Designing a nanobody against a Solanum RNase H family protein

How does a binder cover exposed hydrophobic side chains while satisfying the polar groups scattered among them? That is the problem on this RNase H family protein from Solanum, whose sequence here may represent a single domain. The site mixes leucine, tyrosine and tryptophan with polar side chains and backbone groups that need partners once water is displaced.

Target sequence: MEVMKNFTESQDKRIGSSIEKMGDRDRSDVRGQVYSILESPVFELYTTEQRIKAAMILCKDDKKMELFLRMGEHDRQTMMWMAVHDKL

Starting nanobody: QVQLQESGGGLVQAGGSLRLSCAASGNIGRIEIMGWYRQAPGKEREFVASITRDGSTDYADSVKGRFTISRDNAKNTVYLQMNSLKPEDTAVYYCAVIVLSLDYGITVDLYWGQGTQVTVSS

All structures and binding effects here are computed, with no experimental measurement behind them. Numbering is sequential along each chain and follows no antibody scheme.

Initially, the nanobody's I33, Y37, F47, S50, A96 and I98 surround target L45, in a loop. Its E32, L100, I106 and V108 gather around target W81, on a helix. Each design is compared with the parent, the best design so far, and every change is in the nanobody.

1. What happens when L100F and I106D are made together in CDR3? L100 rests against target W81, and I106 against W81 and M82. Result: The pair is predicted to be severely harmful, and no reliable complex emerges. Placing a charge against hydrophobic side chains is probably costly, but the two effects cannot be separated here.

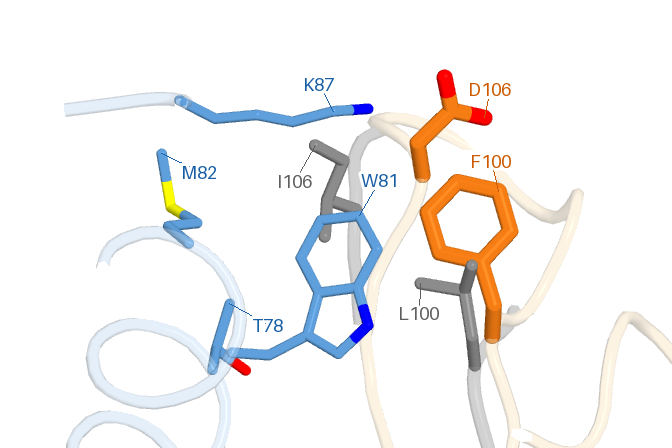
L100F and I106D near target T78, W81, M82 and K87, with old side chains gray, new ones orange and target residues blue. Dashes in these pictures mark polar contacts in a single prediction; some don't hold up in repeat predictions, and the text doesn't count them.

2. Suppose L100F is paired with T107H instead? L100 lies on target W81, while its CDR3 neighbour T107 only grazes target T78. Result: This design ranks lower, and its placement is uncertain. Both new side chains are bulkier and may crowd the loop, though either could be responsible.

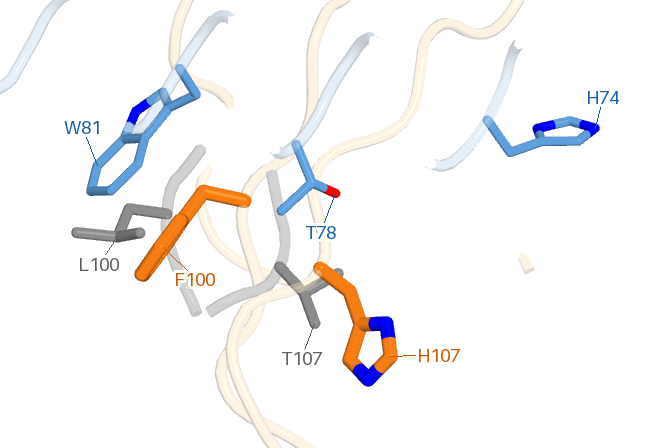
L100F and T107H beside target H74, T78 and W81.

3. What does removing a charge with D58N do? D58, in CDR2, only brushes target Y46, T47 and T48. Result: The change is predicted to be beneficial, and this design becomes the parent. N58 hydrogen-bonds to the backbone of target E44. The amide can donate a hydrogen bond where a carboxylate cannot, and it probably also eases repulsion near that acidic residue.

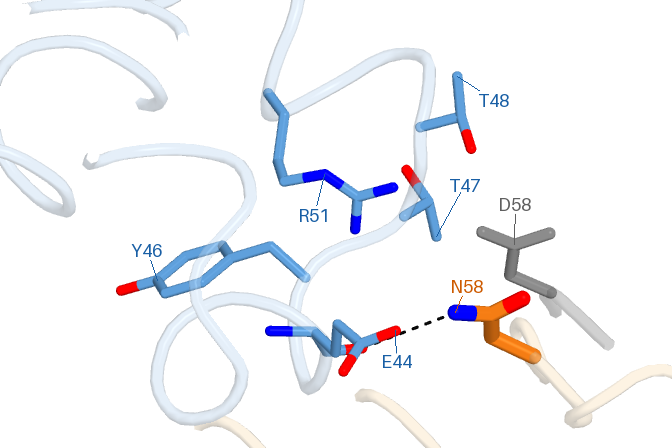
D58N with target E44, Y46, T47, T48 and R51.

4. Does the same acid-to-amide logic apply to E32N? E32, in CDR1, hydrogen-bonds to target W81 and lies against it. Result: Predicted binding diminishes sharply, with no dependable pose. Asparagine is shorter and uncharged, so it may fail to reach the indole NH or accept its hydrogen bond as well.

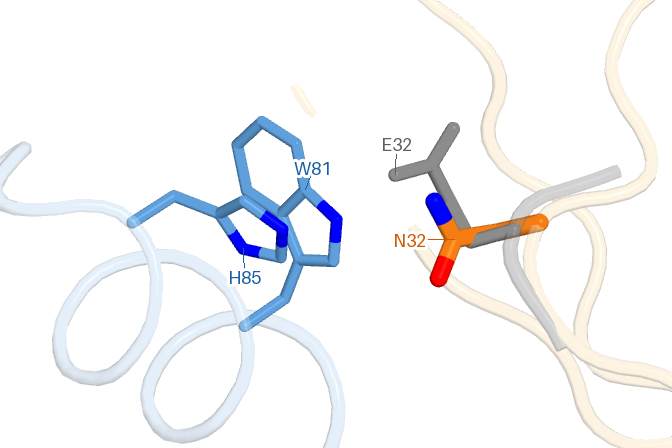
E32N near target W81 and H85.

5. How does the nanobody respond to G35P? G35, at the end of CDR1, makes only glancing contact with target L45. Result: The design ranks far lower and cannot be placed with confidence. Proline restricts the backbone and removes its NH, which could distort the strand or intrude on the space for L45.

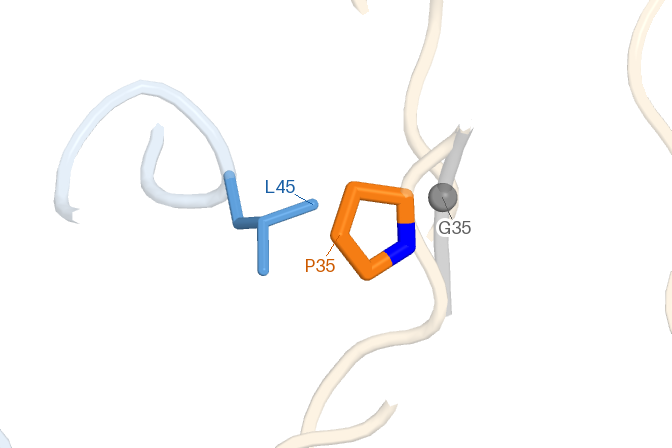
G35P beside target L45, with the variant laid onto the parent's pose.

6. What if E32N is combined with D109L? E32 engages target W81, and D109, in CDR3, both touches and hydrogen-bonds to target H74. Result: The combination is predicted to be strongly deleterious, again without a credible pose. E32N does similar damage alone, so little can be inferred about leucine at 109.

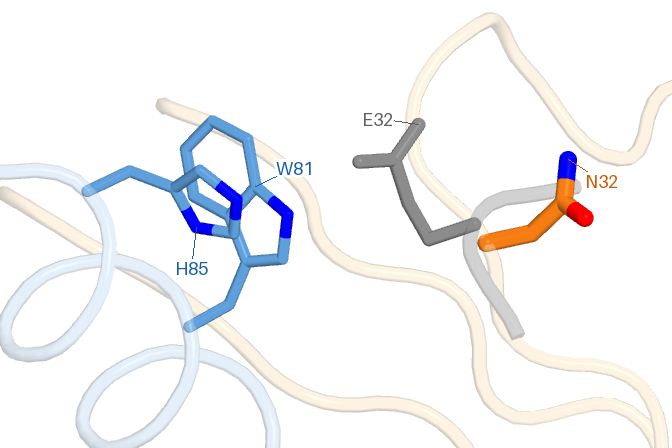
E32N near target W81 and H85, with the variant laid onto the parent's pose.

7. What would an aromatic ring do in R30Y? R30, in CDR1, just skims target W81. Result: The change is predicted to be very harmful. Y30 finds no stable contact, while I106 loses target M82 and K87, and L110 loses target Q77. These distant losses suggest a shift in the loops or the docking angle, though the cause is unclear.

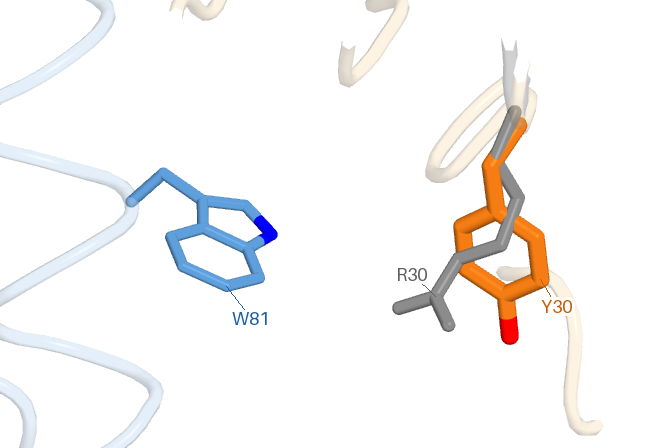
R30Y and target W81.

8. And L100F by itself? The parent's leucine sits against target W81. Result: It is predicted to diminish binding. F100 still meets W81, but I106 loses its contact with target K87. The larger, flat ring may displace neighbouring parts of CDR3, and it could account for some of the loss in designs 1 and 2.

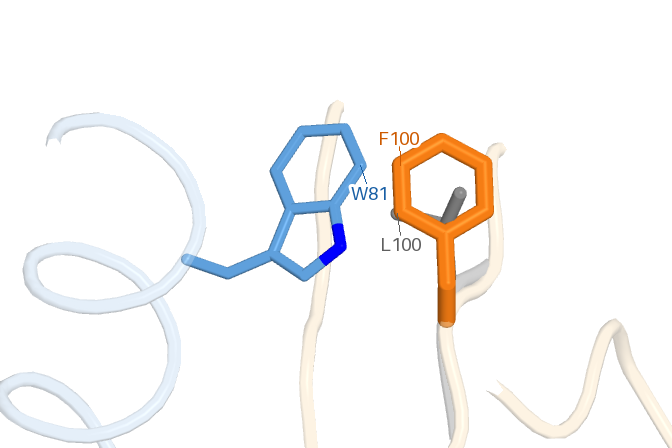
L100F against target W81.

9. How do N58G and V108I fare together? N58 bonds to the backbone of target E44. V108, in CDR3, nestles against target Q77, T78 and W81, and its backbone hydrogen-bonds to T78. Result: The design ranks much lower. I108 preserves the valine's contacts, whereas G58 has no persistent partner. Losing the amide is a plausible cause, but strain from the larger isoleucine cannot be excluded.

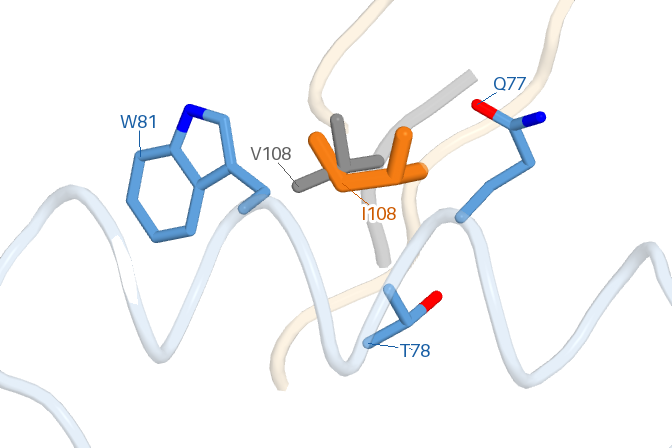
V108I among target Q77, T78 and W81.

10. What follows from D109H alone? D109 touches target H74 and hydrogen-bonds to it. Result: The change is predicted to be neutral, and the parent is retained. H109 makes no lasting contact, and I106 loses target M82 and K87. The aspartate's bond apparently contributes little overall, perhaps because water serves these groups about as well.

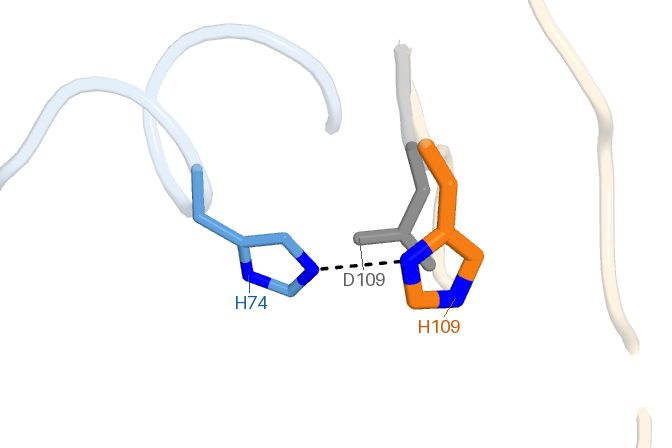
D109H near target H74.

11. What about a smaller, polar side chain, as in I33T? I33, in CDR1, presses against target L45 and Y46. Result: Predicted binding falls steeply, and no trustworthy pose remains. Threonine keeps the branching but supplies less hydrocarbon, probably leaving a gap and an unsatisfied hydroxyl beside these hydrophobic groups.

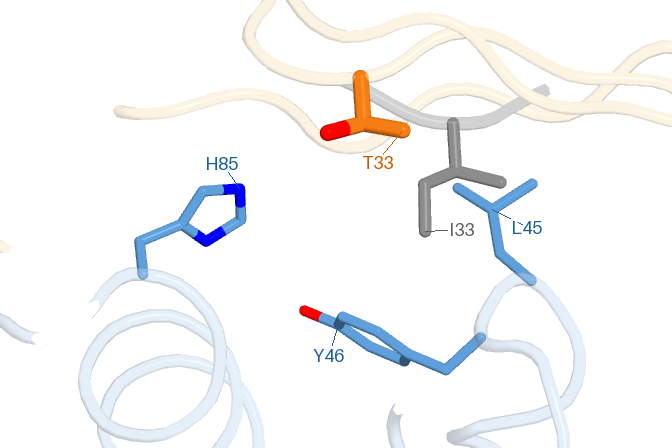
I33T with target L45, Y46 and H85.

12. What does a longer polar side chain do in T52Q? T52, in CDR2, has no consistent contact with the target. Result: The change is predicted to boost binding and is carried into the new parent. Q52 hydrogen-bonds to target Q50. Its extra length probably lets the amide reach a partner that threonine cannot.

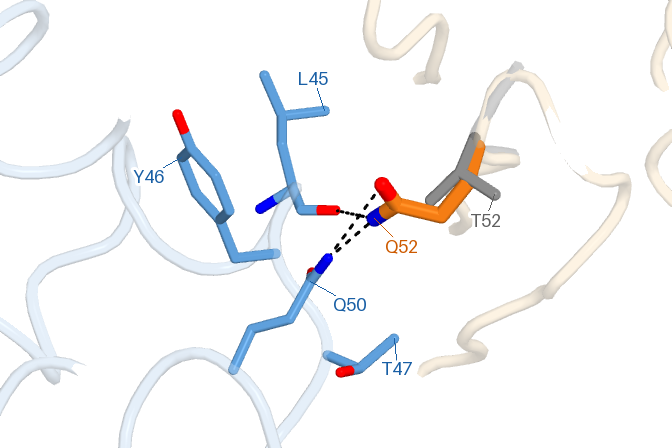
T52Q near target L45, Y46, T47 and Q50.

13. What is the effect of T107N with D109S? T107 lightly touches target T78, and D109 still bonds to target H74. Result: The pair is predicted to be helpful, and this design becomes the parent. N107 remains marginal against T78, and S109 has no stable contact, so the contacts do not explain the gain. Neither change can be credited alone, although the bond to H74 again appears dispensable.

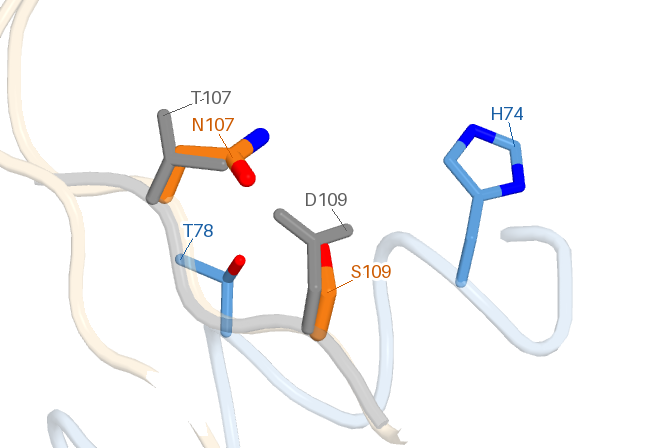
T107N and D109S beside target H74 and T78.

14. Does the position of a branch matter in I98L? In the parent, I98 of CDR3 leans on target L45. Result: The swap is predicted to be harmless but no improvement, so I98 stays. L98 contacts target Y46 instead, apparently exchanging one hydrophobic contact for a comparable one.

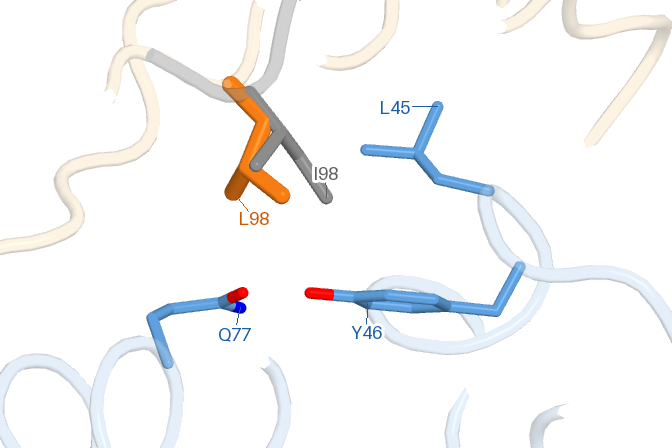
I98L with target L45, Y46 and Q77.

15. What happens when L110D puts an acid into CDR3? L110 lies against target V42 and Q77. Result: This design ranks lower. D110 keeps both contacts and even adds side-chain and backbone hydrogen bonds to Q77. These probably do not repay the cost of stripping water from a carboxylate and replacing leucine beside V42.

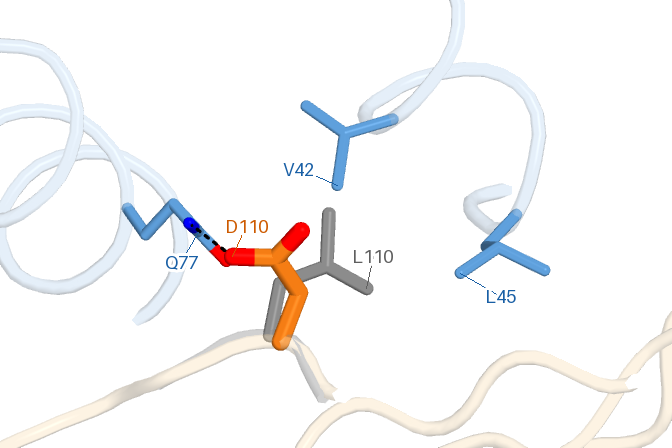
L110D near target V42, L45 and Q77.

16. How does reversing a charge with E32R turn out? E32 lies along target W81 and hydrogen-bonds to it. Result: The reversal is predicted to be highly deleterious. R32 scarcely reaches W81, although I106 regains contact with target K87. Arginine's side chain cannot accept the indole's hydrogen bond. Together with E32N, this suggests a need for an acceptor with glutamate's reach.

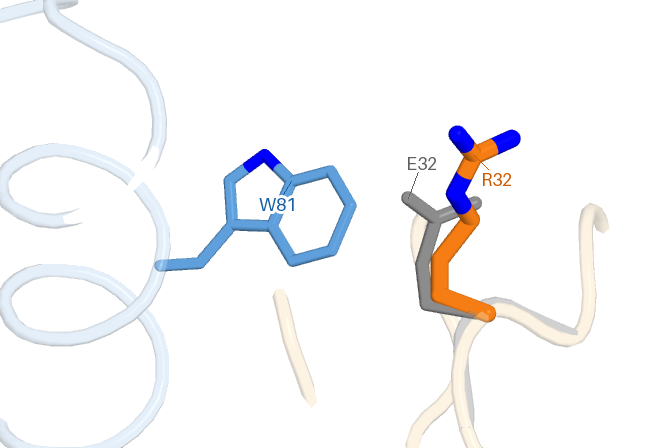
E32R beside target W81, with the parent laid onto the new pose.

17. What would a positive charge do in L110R? The leucine covers target V42 and Q77. Result: The change is predicted to be harmful. R110 still touches V42, bonds to its backbone and forms a salt bridge with target E73, but loses Q77. Since both charged replacements rank lower despite new polar bonds, leucine's hydrophobic fit probably matters more.

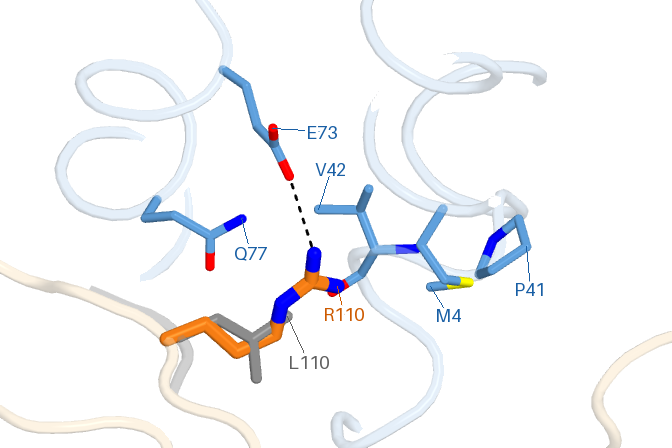
L110R among target M4, P41, V42, E73 and Q77, with the parent laid onto the new pose.

The best design overall is design 13, which carries T52Q, D58N, T107N and D109S. It ranks far above the start, and its predicted interface is confident.

Final nanobody: QVQLQESGGGLVQAGGSLRLSCAASGNIGRIEIMGWYRQAPGKEREFVASIQRDGSTNYADSVKGRFTISRDNAKNTVYLQMNSLKPEDTAVYYCAVIVLSLDYGINVSLYWGQGTQVTVSS

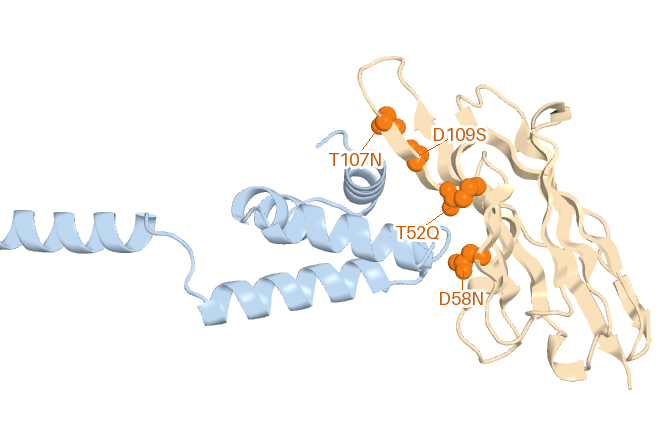
The final complex, with the target pale blue, the nanobody pale orange and side chains that differ from the start shown as orange spheres.

So what does this target want? The predictions favor hydrophobic cover for target L45 and Y46, with isoleucine at nanobody position 33 and isoleucine or leucine at 98. Nanobody F47 also covers L45, while Y37 and S50 bond to the backbone of target P41 and L45, respectively, though none of these is tested. Around target W81, the favored arrangement is glutamate at nanobody position 32 and leucine at 100, supported by I106 and V108. Nanobody L110 suits target V42 and Q77.

At the edges, the predictions favor neutral polar groups. Nanobody Q52 reaches target Q50, and N58 rests on target T47 in the final model, where its earlier bond to E44 is no longer seen. N107 and S109 are supported only as a pair. The predictions argue against shortening or reversing nanobody E32, making 33 polar, putting proline at 35, placing aromatic rings at 30 or 100, and charging 110, even when that adds hydrogen bonds.